# Editing a nanobody against a TIGR03086 family protein

The target was a TIGR03086 family protein from Actinokineospora.

Target sequence: MQNPKLVATATDSLLIVLDRVTPADLDRPTPCEGWSVRDLLNHLTHWNAVVSPRSARKLPRPDTEVEQEYLTRPDWQDHLRSGLRDAAEAWSEPQAWQGETTMTRGPIPAAQVGSMAFGELVAHGWDLARAIDAPFPVTPEVVDAFTAYVAGMAPMAREHGVFGAEVPVGEGATALDRALAAAGRDPGWRAG

Starting nanobody, numbered sequentially rather than by an antibody scheme: QVQLQESGGGLVQAGGSLRLSCAASAALSRFFSIGWYRQAPGKERAAAAAAIGDGLTIAADSVKGRFTISRDNAKNTVYLQMNSLKPEDTAVYYCAALARHTFFGEYWGQGTQVTVSS

Folding the sequences together gives this model.
């Protein structure tokens, strides 16, 4: 994935969903089994708002880094929003996609980190939207890129527990539904 | 939020045993894998043993038959039983986990020192 604007466009979709989250939603389950909305939002804050822009800029990672309890902050929603926007700006630079960077350990190709950041925004943007019963408005360009990302990653992702097994889709499935199902998500998932 | 905390390291004579514990702040079912890495002085961090999926365990060739990984799901804790310890097992031992559902969910503990005297 080499279109730097795709991270920003996917971020816009996620921010629409984030703006609809209320305190009553935080303890709801999500499509990520075992994760509440609070857990999902904390995950997004750490990886997509704190770590991701640092990786895009090739800045050094701390010697010790622990995922904080970001949602205990009184400004947690603004903090996440700002960090997601910062990450979108950082990945919009073509240089962010070149060479190597870090995430948790060792060097990793920057293009791989950027692609994973994009995939996280789309997959977890959908997870959040379903958990709070909100629409997830994505562009056709984001759906096409996500479909390609899932197809390229699926064998390794399934082998390592990142994606579950492919889910059958019914008639009338959208292109996004098919991509999510290929990533092991049930497009008909509901909180039970 | 996911945190891992190791305990149980220390000094032991060659031929002895230690049991390391890794307490997770989340249910172990949220992890695709959880296990132990070690880093000897001057060496790269290398895998020692891991629990993968619903019950598969693996161990590095250098520790097979001596190290056994187990879990207690009720306590959200993974154990490494280390028997027949050798001086070359001296290392900092780290608990590490990969979350399910994401490529980004790699977590590490702070490490616990194991020193095996001859």
């Amino acid at each position: 994935m080499q279109n730097p604007k795709l991270v920003a466009t996917a971020t816009d979709s996620l921010l629409i969903v984030l703006d609809r989250v209320t305190p009553a939603d935080l303890d709801r389950p999500t499509p990520c089994e075992g994760w509440s909305v609070r857990d999902l939002l904390n995950h997004l804050t750490h990886w997509n708002a704190v770590v991701s822009p640092r990786s895009a800029r090739k800045l050094p990672r701390p010697d010790t880094e622990v995922e904080q309890e970001y949602l205990t902050r009184p400004d947690w929603q603004d903090h996440l929003r700002s960090g997601l926007r910062d990450a979108a700006e950082a990945w919009s630079e073509p240089q962010a996609w070149q060479g190597e960077t870090t995430m948790t350990r060792g060097p990793i190709p920057a293009a791989q980190v950027g692609s994973m950041a994009f995939g996280e925004l789309v997959a977890h943007g959908w997870d959040l939207a379903r958990a709070i019963d909100a629409p997830f408005p994505v562009t056709p360009e984001v759906v096409d890129a996500f479909t390609a990302y899932v197809a390229g990653m699926a064998p390794m992702a399934r082998e390592h527990g990142v994606f579950g097994a492919e889910v059958p889709v019914g008639e009338g499935a959208t292109a996004l539904d098919r991509a999510l199902a290929a990533a092991g998500r049930d497009p008909g998932w509901r909180a039970g | 939020q996911v945190q891992l905390q190791e305990s149980g390291g220390g000094l032991v004579q060659a031929g002895g045993s230690l049991r390391l514990s890794c307490a997770a702040s989340a249910a172990l079912s949220r992890f695709f894998s959880i296990g132990w890495y070690r880093q000897a002085p001057g060496k790269e961090r290398a895998a020692a043993a891991a629990a993968i999926g619903d019950g598969l365990t693996i161990a590095a060739d250098s520790v097979k038959g001596r190290f056994t990984i187990s879990r207690d799901n009720a306590k959200n804790t993974v154990y490494l039983q280390m028997n027949s310890l050798k001086p070359e097992d001296t290392a900092v031992y780290y608990c590490a986990a990969l979350a399910r559902h994401t490529f980004f969910g790699e977590y590490w503990g702070q490490g616990t020192q194991v020193t095996v005297s001859s």

All structures and changes in binding described here were predicted by computation, not measured.

## Variant 1

The first edit, R to M at position 30 in the binder's CDR1, made a far poorer predicted binder. R30 had rested against the target's G34 and W35 and formed a salt bridge with its D39. Methionine offers a long side chain but no charge to pair with aspartate. The variant could not be placed reliably on the target, and the starting design remained the incumbent, the best design so far.

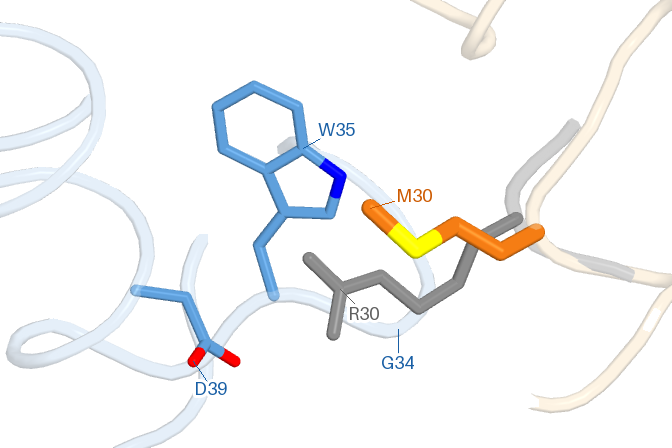
R to M at position 30 near target G34, W35 and D39, with the old side chain gray, the new one orange and target residues blue. Each close-up shows one of several predicted models, with close polar atoms joined by dashes; some don't hold up in repeat predictions, and the text doesn't count them.

## Variant 2

With R to Y at position 100, in CDR3, predicted affinity decreased sharply. R100 had only grazed the target's W35 and G161, and the variant's binding geometry was uncertain. Such light contacts did not explain so large a loss.

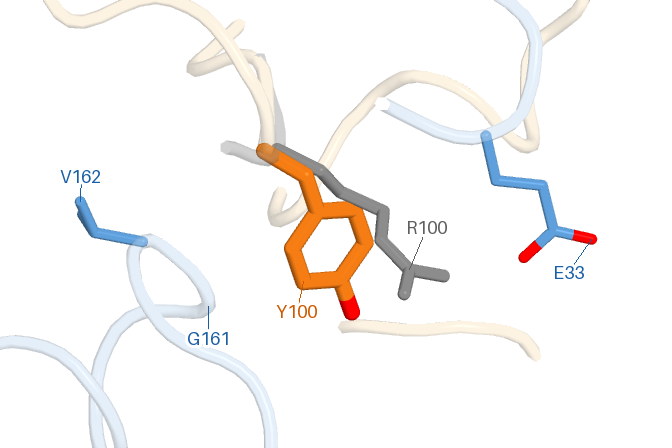
R to Y at position 100, overlaid on the earlier pose near target E33, G161 and V162.

## Variant 3

F to M at position 32, in CDR1, was computed to be highly unfavorable. The binder's F32 had lain against target H160 and G161, where a helix gives way to a loop. No dependable complex emerged with methionine, whose flexible chain may have been a poor substitute for a flat ring.

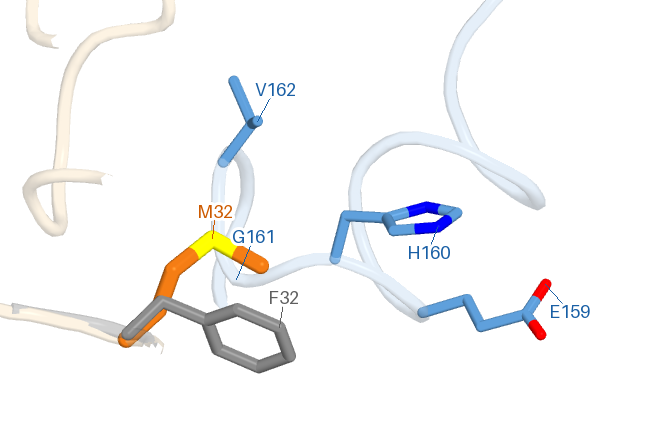
F to M at position 32, overlaid on the earlier pose near target E159, H160, G161 and V162.

## Variant 4

F to L at position 32 was far inferior by the score. Leucine, too, left the binder's placement unresolved. Since both replacements were hydrophobic, the surface at target H160 and G161 seemed to favor the shape of phenylalanine in particular.

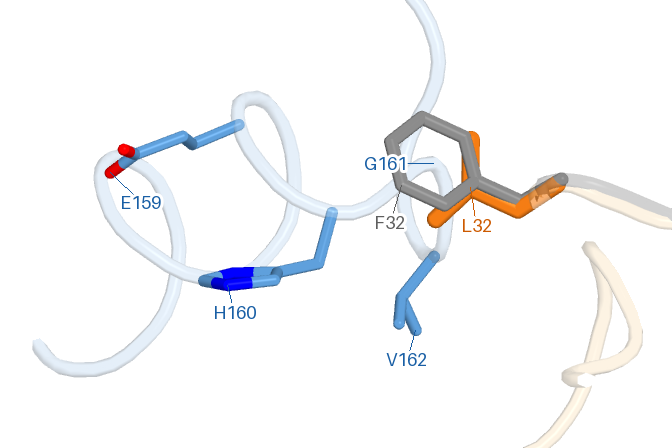
F to L at position 32, superimposed on the earlier pose beside target E159, H160, G161 and V162.

## Variant 5

F to Y at position 103, in CDR3, greatly decreased predicted affinity. The binder's F103 had nestled among target M116, M153, M156, A157 and V162. Tyrosine adds only a hydroxyl, but that group needs room and a hydrogen-bonding partner, which this nonpolar pocket may have lacked. The modelled complex was too uncertain to confirm this.

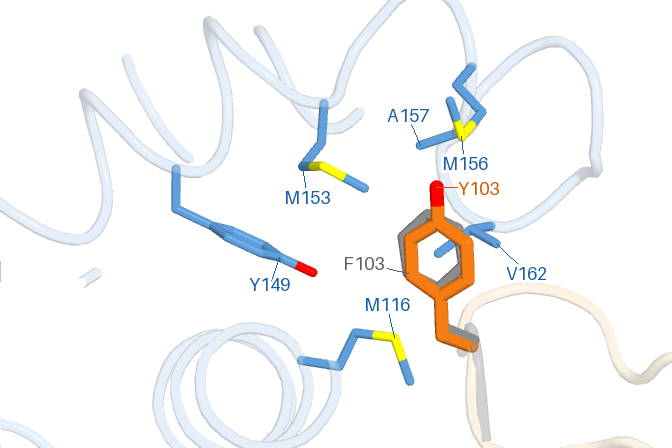
F to Y at position 103 among target M116, Y149, M153, M156, A157 and V162.

## Variant 6

G to L at position 105, in CDR3, gave a much poorer predicted binder. The glycine had just brushed target H43 and W47, and the variant yielded no trustworthy pose. Leucine may have crowded these residues or disfavored a backbone turn accessible to glycine.

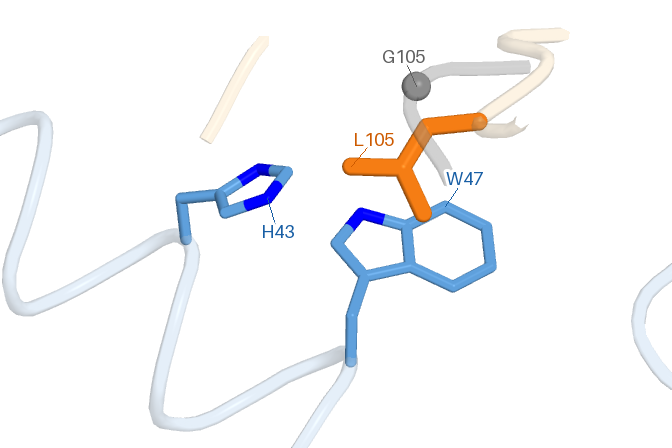
G to L at position 105, overlaid on the earlier pose beside target H43 and W47.

## Variant 7

F to N at position 104, in CDR3, was computed to be strongly unfavorable. The binder's F104 had contacted target W47, N48, M103, M116, A117 and E120, while its backbone hydrogen-bonded to W47. Small, polar asparagine was probably unable to fill this space, though its contacts could not be modelled with confidence. The starting design was still the incumbent.

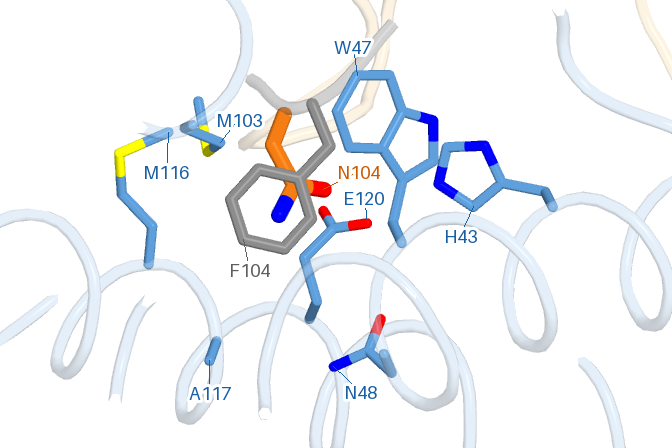
F to N at position 104 among target H43, W47, N48, M103, M116, A117 and E120.

## Variant 8

L to K at position 98, in CDR3, was superior by the score. Neither residue made lasting contact with the target, and the backbone hydrogen bond from binder F104 to target W47 disappeared. The contacts therefore did not explain the gain, although an indirect effect on the loop was possible. This variant became the incumbent.

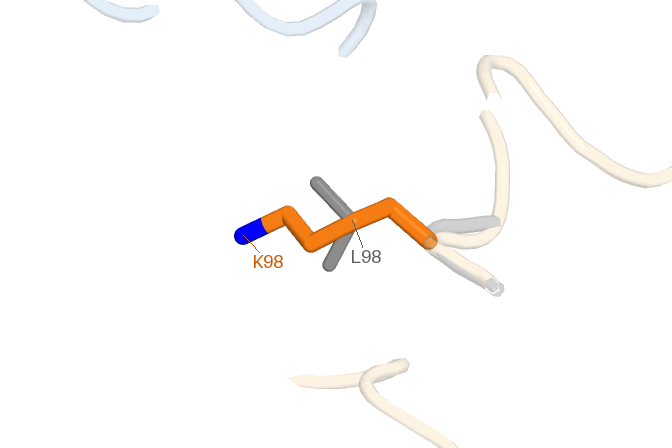
L to K at position 98, with no target residue close enough to be drawn.

## Variant 9

On the new incumbent, F to R at position 32 decreased predicted affinity. Phenylalanine had covered target E159, H160 and G161, whereas arginine hydrogen-bonded to the H160 backbone and lay against G161 and V162. Elsewhere, binder Q3 lost contact with target V66, and binder H101 lost its packing against E33 and W35. The new hydrogen bond apparently did not compensate for the missing ring and these wider losses.

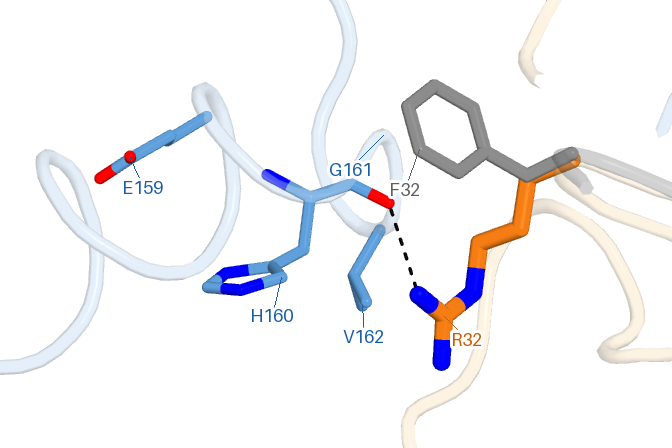
F to R at position 32 beside target E159, H160, G161 and V162.

## Variant 10

G to R at position 55, in CDR2, left predicted affinity essentially unchanged. Neither residue engaged the target steadily, which probably explained why so drastic a change in size and charge was tolerated. The edit was not carried forward.

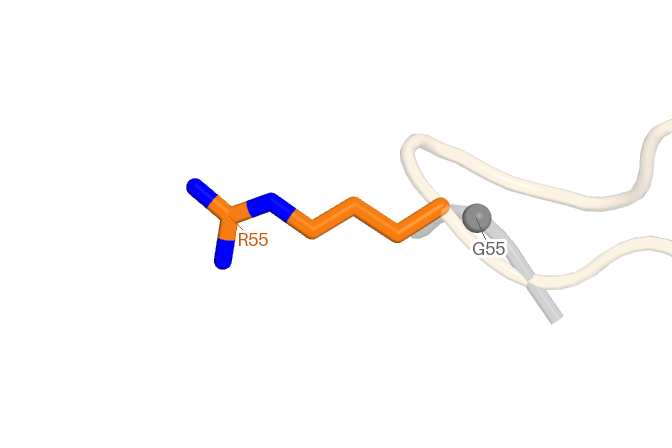
G to R at position 55, with no target residue near enough to be shown.

## Variant 11

R to M at position 30, now combined with the incumbent's K98, gave a poorer predicted binder. This time the contacts could be read: methionine still touched target W35 but lost both the packing and the salt bridge with D39. Binder Q3, H101 and Y107 also lost packing against target V66, E33 and W47, respectively. The comparison suggested that arginine's charge helped anchor the binder.

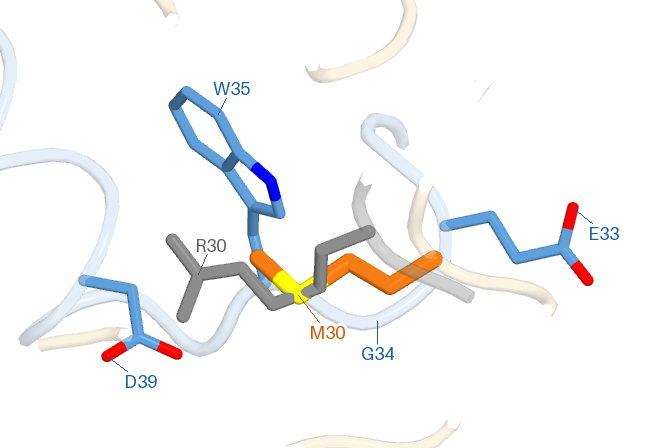
R to M at position 30 near target E33, G34, W35 and D39.

## Variant 12

F to L at position 104 was about level with the incumbent by the score. Leucine kept contact with target W47, M103, M116 and E120 but no longer reached N48 or A117. Unlike position 32, this site seemed content with a sizeable hydrophobic side chain lacking a ring. The incumbent kept F104.

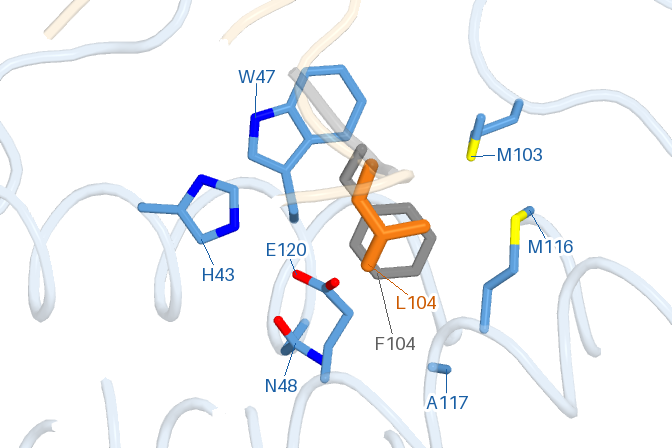
F to L at position 104 among target H43, W47, N48, M103, M116, A117 and E120.

## Variant 13

Y to F at position 107, in CDR3, was computed to be unfavorable. Y107 had leaned on target W47 and E67 and hydrogen-bonded to E67. Without the hydroxyl, the ring only skimmed E67, and the binder's framework residues Q3 and W108 lost contact with target V66 and R105. The hydrogen bond probably held the ring in place and steadied this part of the interface.

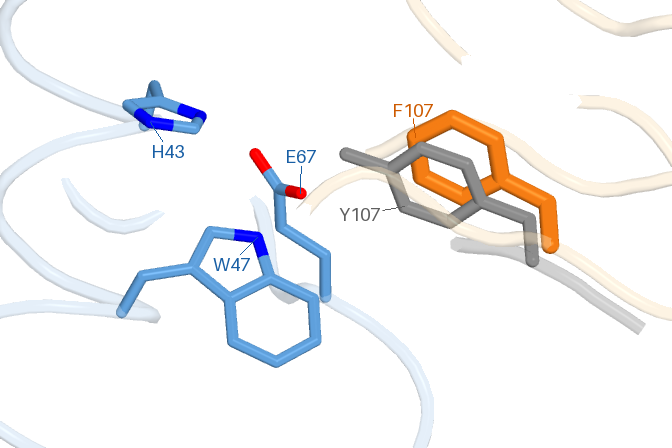
Y to F at position 107 beside target H43, W47 and E67.

## Variant 14

With A to L at position 99, in CDR3, predicted affinity increased greatly. Alanine had made no persistent target contact, but the longer leucine reached W35, a broad ring well suited to nonpolar packing. Binder Q1 also gained contact with target E67, and the backbone of binder V2 hydrogen-bonded to that residue, although H101 stopped packing against target E33. Leucine plausibly filled a gap and helped seat the whole binder. This variant, carrying K98 and L99, became the incumbent.

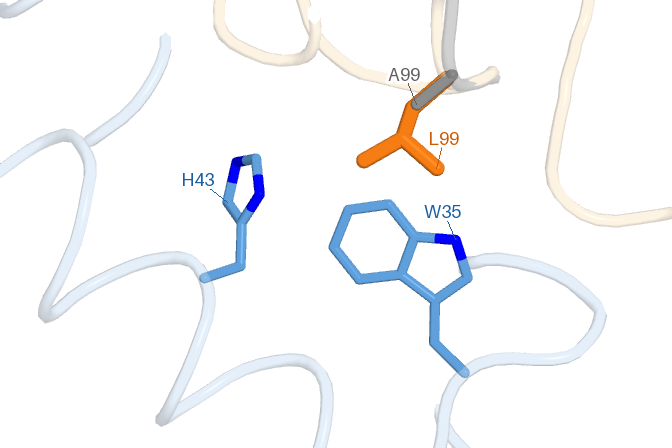
A to L at position 99 beside target W35 and H43.

## Variant 15

F to R at position 103 was far inferior to the new incumbent by the score. Arginine preserved a backbone hydrogen bond to target E120 and lay against M116, E120, M153 and V162, but it lost M156 and A157. Binder F104 also drew away from target N48. Even with a glutamate nearby, placing a charge in this pocket appeared costly, consistent with the tyrosine result.

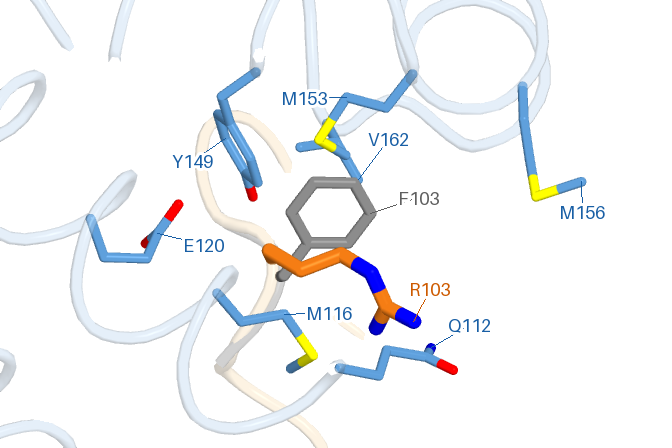
F to R at position 103 among target Q112, M116, E120, Y149, M153, M156 and V162.

## Variant 16

F to S at position 104 made a much poorer predicted binder. Serine retained the backbone hydrogen bond and packing with target W47 but lost N48, M103, M116, A117 and E120. As with asparagine, a small polar group presumably left the pocket underfilled.

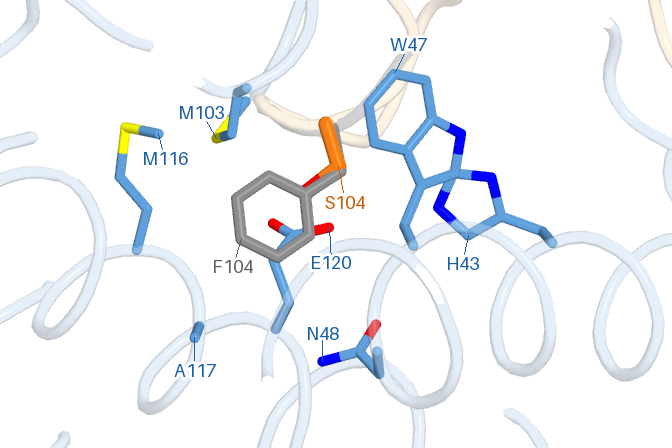
F to S at position 104 among target H43, W47, N48, M103, M116, A117 and E120.

## Variant 17

F to W at position 104 was computed to be very unfavorable. Tryptophan kept the local contacts except that with target N48, which leucine had given up without penalty. Farther away, binder V2 and Q3 lost their hydrogen bonds to target E67. Binder E106 gained a salt bridge with target R105, and the like-charged binder R45 moved away from R105, but these seemingly helpful changes did not offset the loss. The larger ring may have shifted the binder from its preferred position.

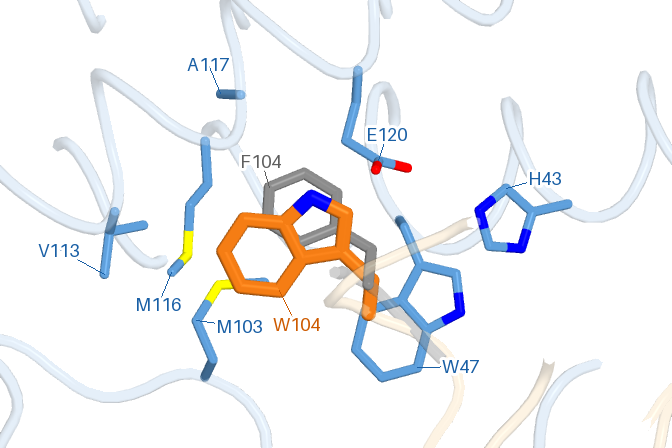
F to W at position 104 among target H43, W47, M103, V113, M116, A117 and E120.

## What the predictions favor

Variant 14 was the best design overall. With L to K at position 98 and A to L at position 99, it was a far better predicted binder than the start and had a confidently modelled interface.

Final sequence: QVQLQESGGGLVQAGGSLRLSCAASAALSRFFSIGWYRQAPGKERAAAAAAIGDGLTIAADSVKGRFTISRDNAKNTVYLQMNSLKPEDTAVYYCAAKLRHTFFGEYWGQGTQVTVSS

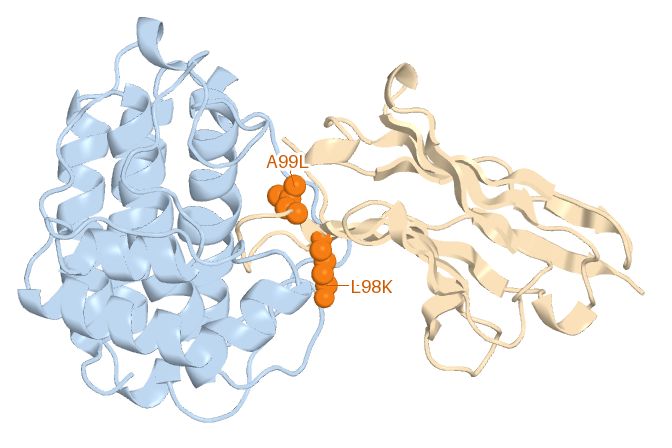
The final complex, with the target pale blue, the binder pale orange and side chains that differ from the start as orange spheres.

The predictions favored a hydrophobic CDR3 core fitted closely to the target's helices. Binder position 103 preferred phenylalanine in the methionine-rich pocket, while position 104 accepted phenylalanine or leucine beside target W47 and M116. Leucine at position 99 added packing against target W35. Binder H101 and T102 also lay against W35, with T102 hydrogen-bonding to target H43 and E120, but neither was varied.

Around this core, the computed preferences were for arginine at binder position 30 to pair with target D39, phenylalanine at 32 to cover H160 and G161, and tyrosine at 107 to hydrogen-bond to E67. K98 and R100 were favored for reasons the contacts did not reveal. The changes to avoid, by these predictions, were polar or charged groups at 103, small polar or oversized side chains at 104, bulk in place of G105, and loss of the charge at 30, the ring at 32 or the hydroxyl at 107.